A glutamine projects from a helix in the middle of this binding site, with small and nonpolar side chains nearby and charged ones around the edges. The target is a DUF448 domain-containing protein from Actinomycetota, possibly just one domain of it, and the binder is a nanobody. Every structure here is computed, and every verdict rests on a predicted interface score, with no affinity measured.

Target sequence: MAALVIRTCIGCRKRACAAQLVRVATVTRGGAMFAVPDVARRLPGRGAWLHSDLSCLALAERRRVFGRALGCIGPIDIGPIQEHYATQHVVTQHG

Starting nanobody: EVQLVESGGGVVQPGGSLRLSCVASRIDFGGNYMAWYRQTPGNQRDWLATIAPSGSAFYADSVKGRFTVSRDNAKNTVYLQMNSLRPEDTALYYCRDETNNYWGQGTLVTVSS

Structure prediction before any mutation:
Amino acid sequence: MAALVIRTCIGCRKRACAAQLVRVATVTRGGAMFAVPDVARRLPGRGAWLHSDLSCLALAERRRVFGRALGCIGPIDIGPIQEHYATQHVVTQHG
Amino acid sequence: EVQLVESGGGVVQPGGSLRLSCVASRIDFGGNYMAWYRQTPGNQRDWLATIAPSGSAFYADSVKGRFTVSRDNAKNTVYLQMNSLRPEDTALYYCRDETNNYWGQGTLVTVSS
């Protein structure tokens, strides 16, 4: 188990234990840069940290922080992170 | 306060199509993730599709290729185009603001011969 590592969510800017956050990393595929969920926390490079709530993802998108937070110059495709968040809804969704 | 109002439900034969609409009252609609769910009696609500503010769409395997979610941010509206409908698609269909956790009242779809 990793020690208590504190990171700042790039969406809401609040601090949280890294174990409670999604690590976002970059990969290059066919010359394009993608932001991907680094579930195993093995991907190299500067990562960014984000609460698992869609509200935090939406804040990060609105503020356009992914490029700066991940250290990327040029466009970055956040589709893989969007898909991860959209499909992680299997937890109970009672109104 | 956000209000979500679904419409477009009805009775349709198997193989038919319906288009559902969900109109939101908030002017900040374009920054939100929107989703469609459905519920059959005695079951929890099942996720069907989510659409990002940008228009990128994500689908449950059960509806891929048959359902298409889209949005018109100028009209604060999200749509669900349902094609090749089957009797098992009969359900109450709900719109949800995934970003702010608001639900609509639902619109009933009945697929019956």
């Amino acid at each position: 188990m990793a020690a208590l590592v504190i990171r700042t969510c790039i969406g809401c800017r609040k601090r949280a234990c890294a174990a409670q956050l999604v690590r976002v990393a970059t990969v290059t595929r066919g010359g394009a840069m993608f932001a991907v969920p680094d579930v195993a926390r093995r991907l190299p490079g500067r990562g960014a940290w984000l609460h698992s709530d869609l509200s935090c993802l939406a804040l990060a998108e609105r503020r356009r922080v992914f490029g700066r937070a991940l250290g990327c110059i040029g466009p970055i495709d956040i589709g893989p992170i969007q898909e991860h968040y959209a499909t992680q809804h299997v937890v109970t969704q009672h109104g | 306060e956000v209000q979500l109002v679904e419409s477009g439900g009805g009775v349709v034969q198997p193989g038919g199509s319906l288009r559902l609409s969900c109109v939101a009252s908030r002017i900040d609609f374009g920054g939100n993730y929107m989703a469609w769910y459905r519920q059959t009696p005695g079951n929890q609500r099942d996720w069907l599709a989510t659409i990002a503010p940008s228009g990128s769409a994500f689908y449950a395997d059960s509806v891929k290729g048959r359902f298409t979610v889209s949005r018109d941010n100028a009209k604060n509206t999200v749509y669900l185009q349902m094609n090749s409908l089957r009797p098992e698609d009969t359900a109450l269909y709900y719109c949800r603001d995934e970003t702010n956790n608001y639900w609509g009242q639902g619109t009933l779809v009945t697929v019956s011969s």

Residues are numbered sequentially along each chain, and substitutions are always in the binder. At the outset, the binder's Tyr33 in CDR1 lies against target Leu54, Leu57, Ala58 and Glu61, hydrogen bonding to Glu61 and to that central glutamine, Gln82. Nearby, binder Asp28 forms a salt bridge with target Arg62. In CDR2, Phe58 covers the target's Gln82, Glu83 and Ala86, and Thr50 also touches Ala86. From CDR3, Glu98 and Thr99 reach target Leu54 and Ser55.

The first mutant changes glycine 31 to phenylalanine and serine 56 to glycine, and the pair is predicted to be harmless but no gain. The new CDR1 ring rests against target Arg62, which glycine only grazed, while position 56 in CDR2 loses its faint contact with target Gln82. The starting design stays.

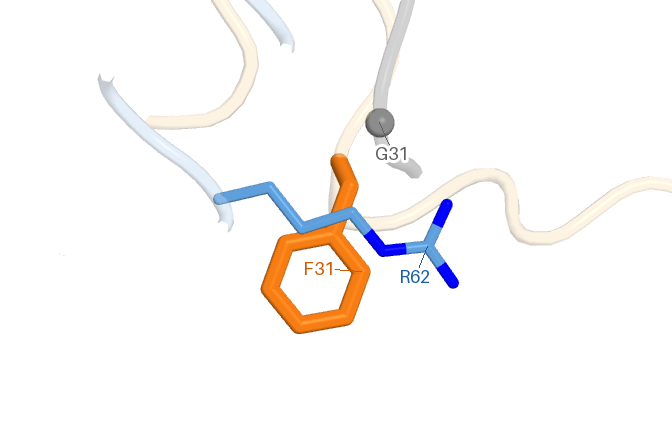
Glycine 31 to phenylalanine beside target Arg62, with the old side chain gray, the new one orange and target residues blue. The close-ups each come from a single predicted structure, whose polar contacts are dashed; the description keeps to bonds found in a majority of the models.

Changing glycine 31 to phenylalanine along with serine 56 to arginine is predicted to strengthen binding. Phe31 meets target Arg62 as before, and Arg56 forms a salt bridge with target Asp77 and lies against Gly79. Only position 56 differs from the previous mutant, so arginine makes the difference here, probably by pairing with that acidic loop residue. This becomes the best design so far.

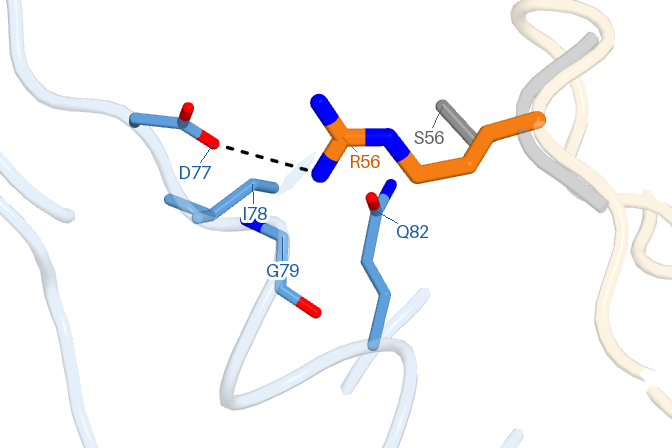
Serine 56 to arginine near target Asp77, Ile78, Gly79 and Gln82.

Serine 54 to asparagine with threonine 99 to valine is superior by the score, and both are kept. Position 54 in CDR2 still only brushes target Gln82, while position 99 moves its contact from target Ala58 to Ser55. Replacing a hydroxyl with a methyl may suit this partly nonpolar patch, though neither substitution is tested alone.

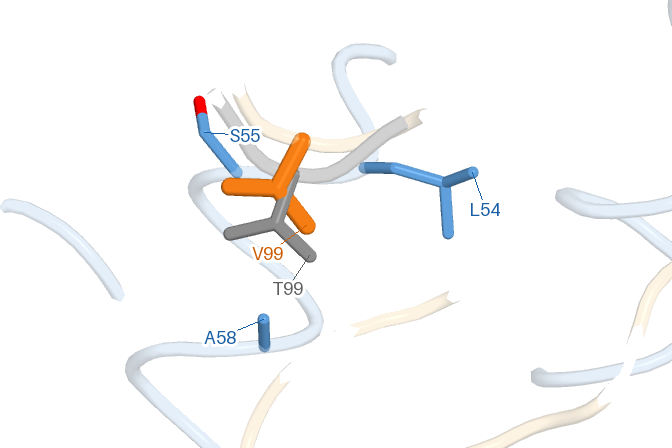
Threonine 99 to valine beside target Leu54, Ser55 and Ala58.

Tyrosine 33 to arginine plus phenylalanine 58 to aspartate is predicted to be severely damaging. No reliable complex emerges. Both rings covered target helices, and charged replacements plausibly fit their nonpolar surfaces poorly.

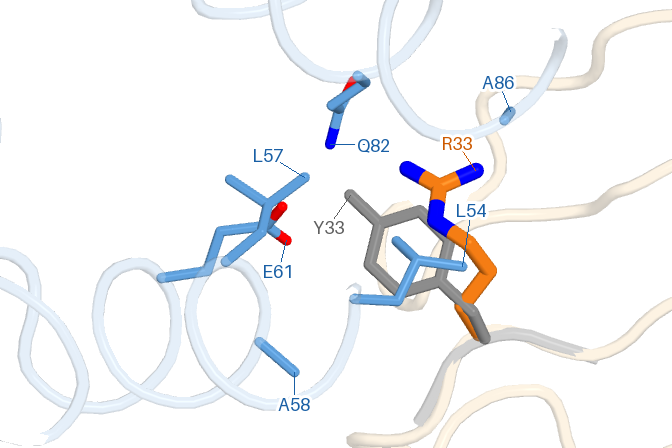
Tyrosine 33 to arginine, overlaid on the earlier pose, near target Leu54, Leu57, Glu61 and Gln82.

With tyrosine 33 to asparagine and threonine 50 to lysine, the mutant is predicted to bind far more weakly, and its placement is uncertain. Asparagine is probably too short to span the target surface from Leu54 to Glu61, and lysine brings a long, charged chain to where threonine met target Ala86.

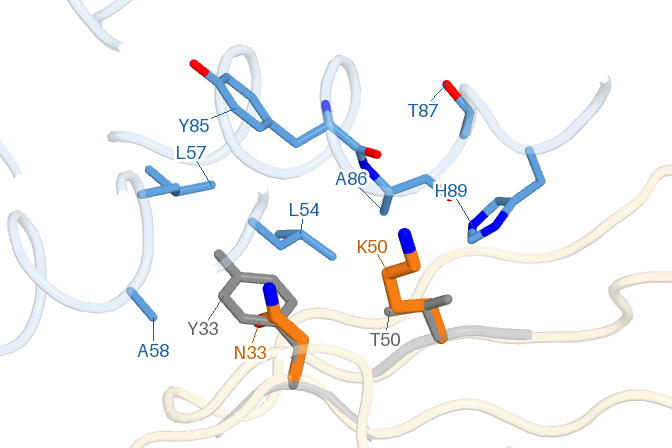
Tyrosine 33 to asparagine and threonine 50 to lysine, overlaid on the earlier pose, near target Leu54, Leu57 and Ala86.

Glycine 30 to glutamate and asparagine 32 to threonine are together predicted to be advantageous, giving a new best design so far. Neither CDR1 position holds a steady target contact before or after. Elsewhere, binder Asn54 gains a hydrogen bond to target Gln82 and Val99 reaches Leu54, while Tyr33 loses target Ala58, Arg56 loses Gly79 and framework Gln44 loses Gln93. A change in loop shape could be responsible, but the contacts do not settle it.

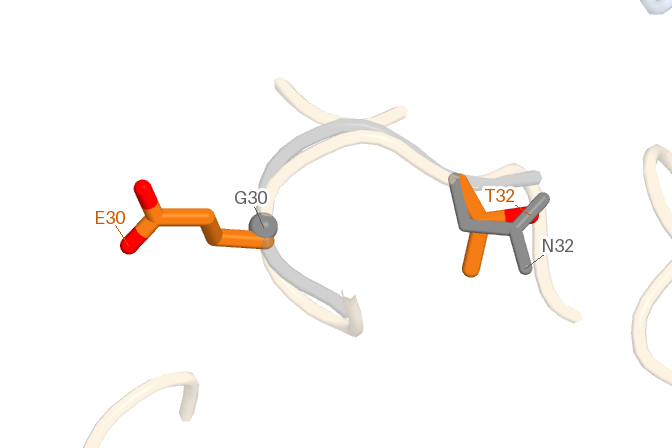
Glycine 30 to glutamate and threonine in place of asparagine 32, with no target residue close enough to draw.

Phenylalanine 31 to glycine combined with tyrosine 33 to glutamine is far inferior by the score. Glycine barely reaches target Arg62, and glutamine skims Leu54, Leu57 and Ala86 without tyrosine's hydrogen bond to Glu61. The binder shifts, and its framework Trp47 lets go of target His89.

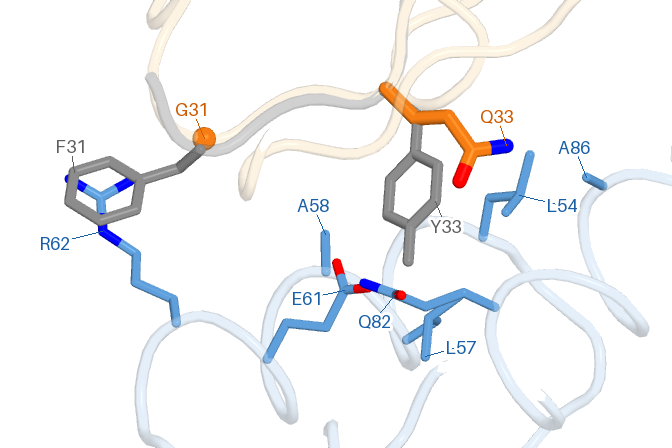
Tyrosine 33 to glutamine and phenylalanine 31 to glycine near target Leu54, Leu57, Glu61 and Arg62.

Tyrosine 33 to leucine with phenylalanine 58 to valine is predicted to weaken binding greatly, leaving no dependable pose. Both replacements are nonpolar, so hydrophobicity alone seems insufficient. They lack the broad faces of the rings, and leucine cannot hydrogen bond to target Glu61.

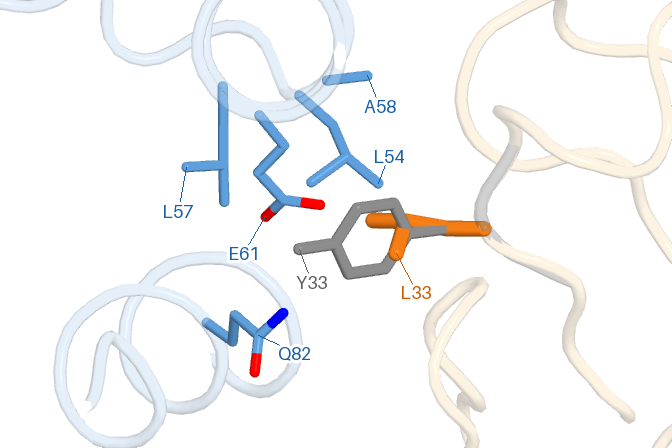
Tyrosine 33 to leucine, overlaid on the earlier pose, near target Leu54, Leu57 and Glu61.

The next mutant, tyrosine 33 to valine and phenylalanine 58 to tyrosine, is predicted to be very harmful. Again the binder cannot be placed with confidence. Position 58 keeps a ring, which casts suspicion on the small valine at 33, although the added hydroxyl is not cleared of blame.

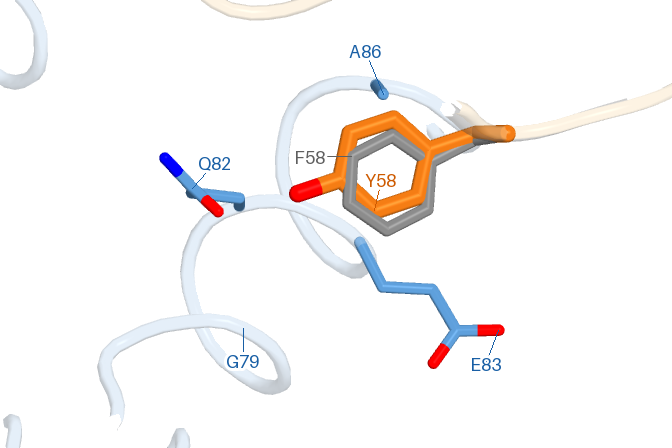
Phenylalanine 58 to tyrosine, overlaid on the earlier pose, near target Gln82, Glu83 and Ala86.

Asparagine 54 to leucine plus arginine 96 to tyrosine is predicted to bind more weakly. Leucine has no polar group to keep the hydrogen bond with target Gln82, and CDR3 position 96 makes no lasting contact either way. Binder Tyr33 gains some packing, but Trp47 loses its hydrogen bond to target His89 and Val99 leaves Leu54.

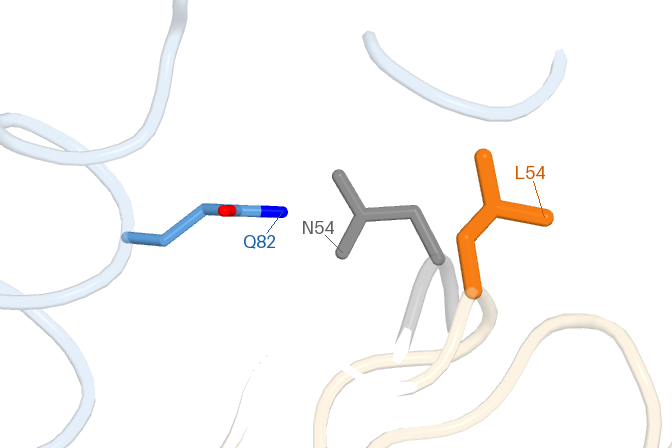
Asparagine 54 to leucine beside target Gln82.

Arginine 56 to glycine with asparagine 101 to glycine is predicted to be tolerated, and the best design so far is unchanged. The salt bridge to target Asp77 disappears, while CDR3 position 101 stays clear of the target. Either the bridge matters less in this background, or the second substitution offsets its loss.

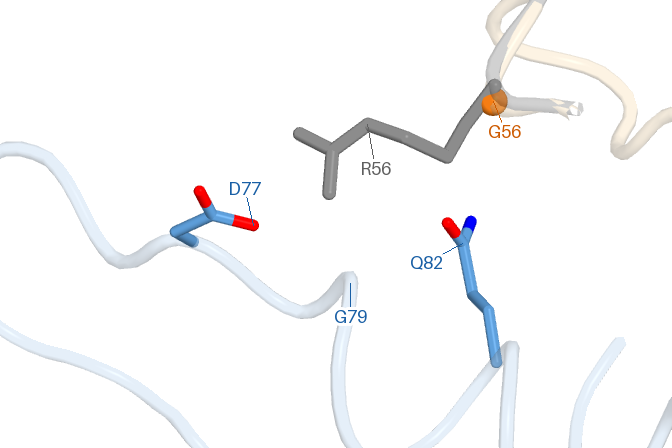
Arginine 56 to glycine near target Asp77, Gly79 and Gln82.

Phenylalanine 31 to leucine and arginine 96 to lysine make a mutant that is inferior by the score. Leucine still touches target Arg62, and position 96 stays out of contact. However, binder Asp28 loses its salt bridge to Arg62, and Asn54 its hydrogen bond to target Gln82.

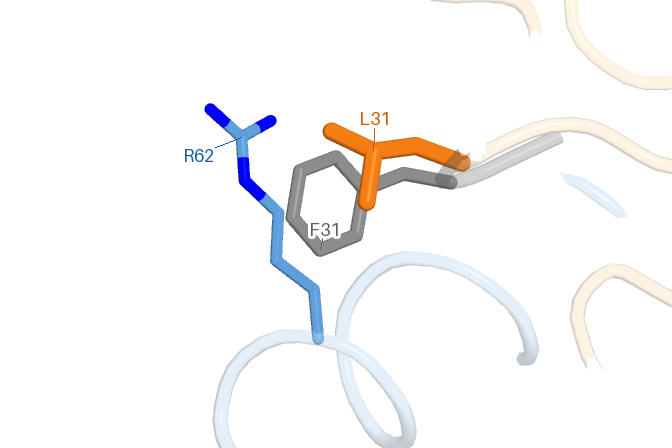
Phenylalanine 31 to leucine beside target Arg62.

Alanine 52 to phenylalanine together with arginine 96 to tyrosine is predicted to be highly damaging. The new CDR2 ring presses on target Gln82 and Ala86, where alanine barely reached Gln82, and Tyr96 makes no steady contact. Binder Tyr33 gains hydrogen bonds to the target backbone, but Thr50 loses target Ala86, Val99 loses Leu54, and Trp47 loses its bond to His89. The added bulk may displace its neighbors.

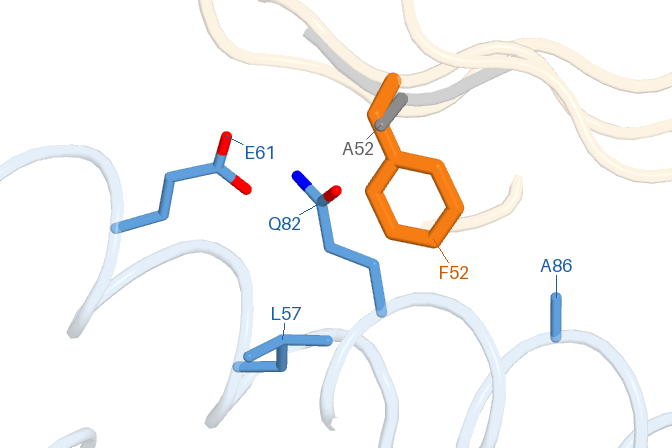
Alanine 52 to phenylalanine among target Leu57, Glu61, Gln82 and Ala86.

Proline 53 to arginine with phenylalanine 58 to aspartate is predicted to weaken binding sharply, and no trustworthy pose results. Proline hardly touched target Glu61 but may shape CDR2, while aspartate would replace a packed ring with a negative charge near target Glu83.

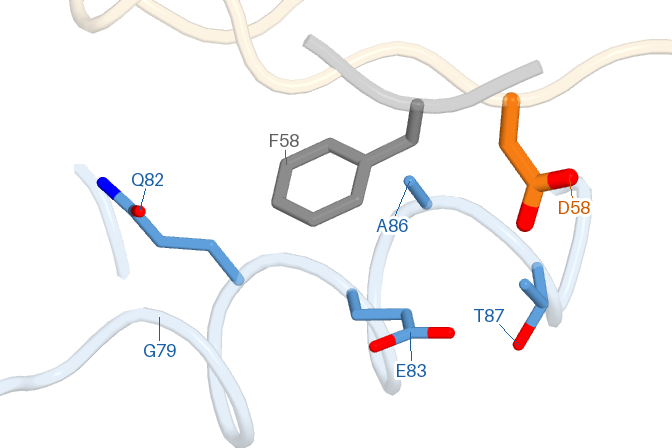
Phenylalanine 58 to aspartate near target Gln82, Glu83 and Ala86.

Phenylalanine 58 to proline and arginine 96 to aspartate rank far inferior by the score, also without a credible complex. Proline removes the aromatic cover over target Gln82, Glu83 and Ala86 and may distort the binder's backbone. Arg96 had no steady target contact, so reversing its charge could act indirectly.

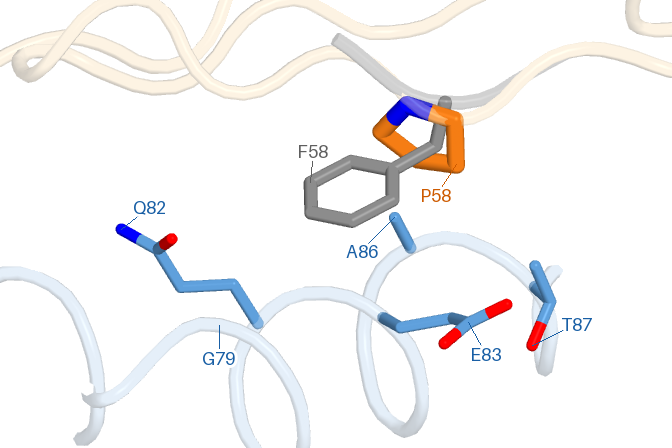
Phenylalanine 58 to proline, overlaid on the earlier pose, near target Gln82, Glu83 and Ala86.

Arginine 56 to asparagine plus phenylalanine 58 to histidine is predicted to be harmful. Asn56 trades the salt bridge with target Asp77 for a hydrogen bond to Gln82, and binder Trp47 loses its bond to target His89. Histidine touches the same residues as phenylalanine, suggesting that a smaller, more polar ring can occupy this spot, if perhaps less well.

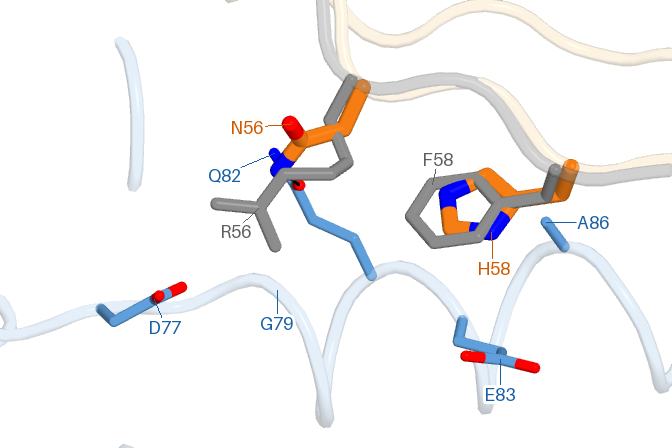
Phenylalanine 58 to histidine and arginine 56 to asparagine near target Asp77, Gln82, Glu83 and Ala86.

A mutant carrying asparagine 54 to aspartate and arginine 56 to tryptophan is predicted to bind more weakly. Aspartate keeps the hydrogen bond to target Gln82, but tryptophan gives up Asp77 and only grazes Gly79 and Gln82. Losing the bridge was tolerated earlier, so the new bulk or the added negative charge may contribute.

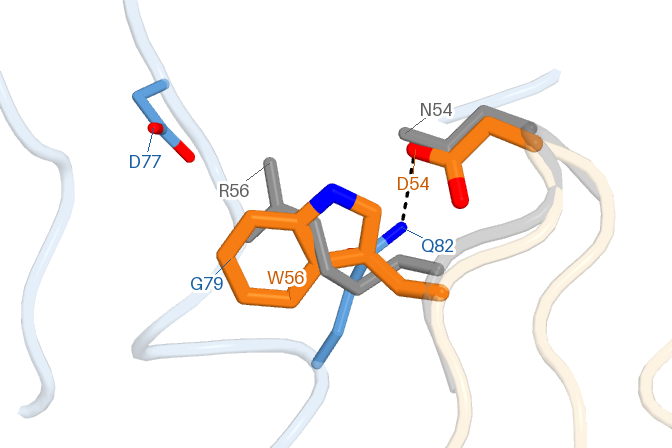
Arginine 56 to tryptophan and asparagine 54 to aspartate near target Asp77, Gly79 and Gln82.

Phenylalanine 31 to leucine with asparagine 101 to arginine is predicted to weaken binding. Arg101 gains a salt bridge to target Asp53, and leucine stays against Arg62, yet binder Asp28 again loses its bridge to Arg62. That loss occurs in both Leu31 mutants, hinting that the flat phenyl ring helps position the target arginine.

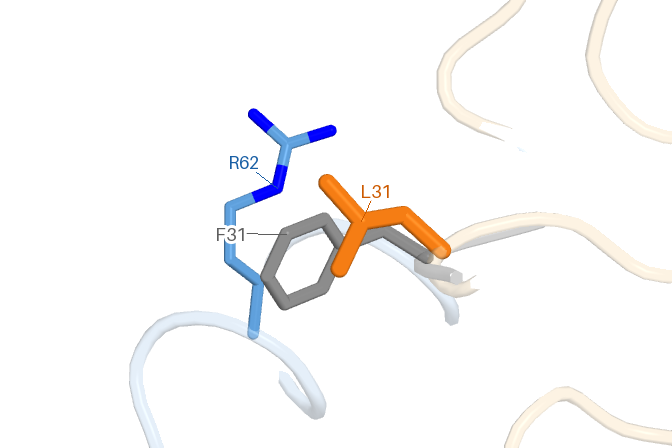
Phenylalanine 31 to leucine next to target Arg62.

Tyrosine 33 to arginine and glutamate 98 to valine are predicted to be very damaging, with no reliable pose. Both original residues lay against target Leu54. Arginine could in principle pair with target Glu61, but it seems a poor stand-in for the ring.

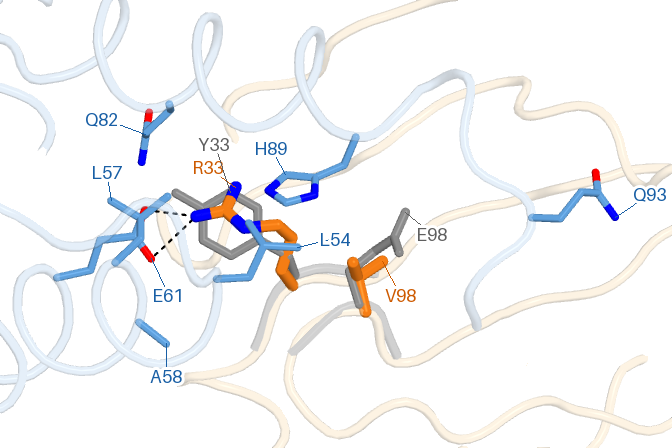
Tyrosine 33 to arginine and glutamate 98 to valine, overlaid on the earlier pose, near target Leu54, Leu57 and Glu61.

The best design overall carries Glu30, Phe31, Thr32, Asn54, Arg56 and Val99. It is far superior to the start by the score, and its interface is confidently predicted.

Final nanobody: EVQLVESGGGVVQPGGSLRLSCVASRIDFEFTYMAWYRQTPGNQRDWLATIAPNGRAFYADSVKGRFTVSRDNAKNTVYLQMNSLRPEDTALYYCRDEVNNYWGQGTLVTVSS

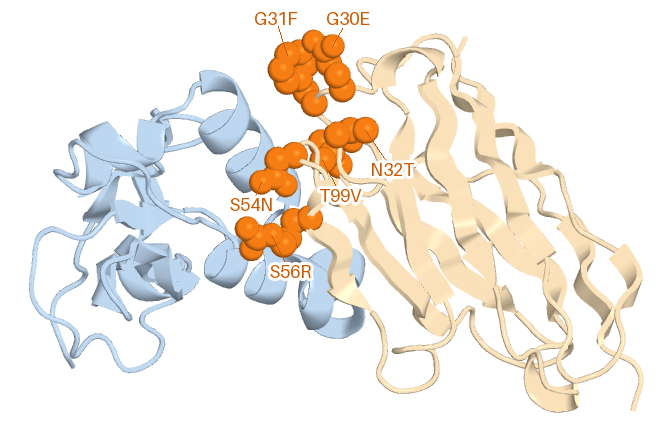
The final complex, with the target pale blue, the binder pale orange and the side chains that differ from the start as orange spheres.

For this target, the predictions favor two aromatic anchors: Tyr33 against target Leu54 and Glu61, and Phe58 across target Gln82, Glu83 and Ala86. Every mutant replacing either ranks lower, although each also carries a second substitution. Around them, the favored binder has Phe31 and acidic Asp28 at target Arg62, a neutral hydrogen-bonding residue at 54 for Gln82, and Glu98 and a small nonpolar Val99 near Leu54. Arginine at 56 suits target Asp77 but appears dispensable in some backgrounds. Framework Tyr37 and Trp47 hydrogen bond to target His89, while Glu30 and Thr32 seem to help indirectly. The predictions argue against shrinking or charging the anchors, against bulk at 50 and 52, and against new contacts that come at the cost of established ones.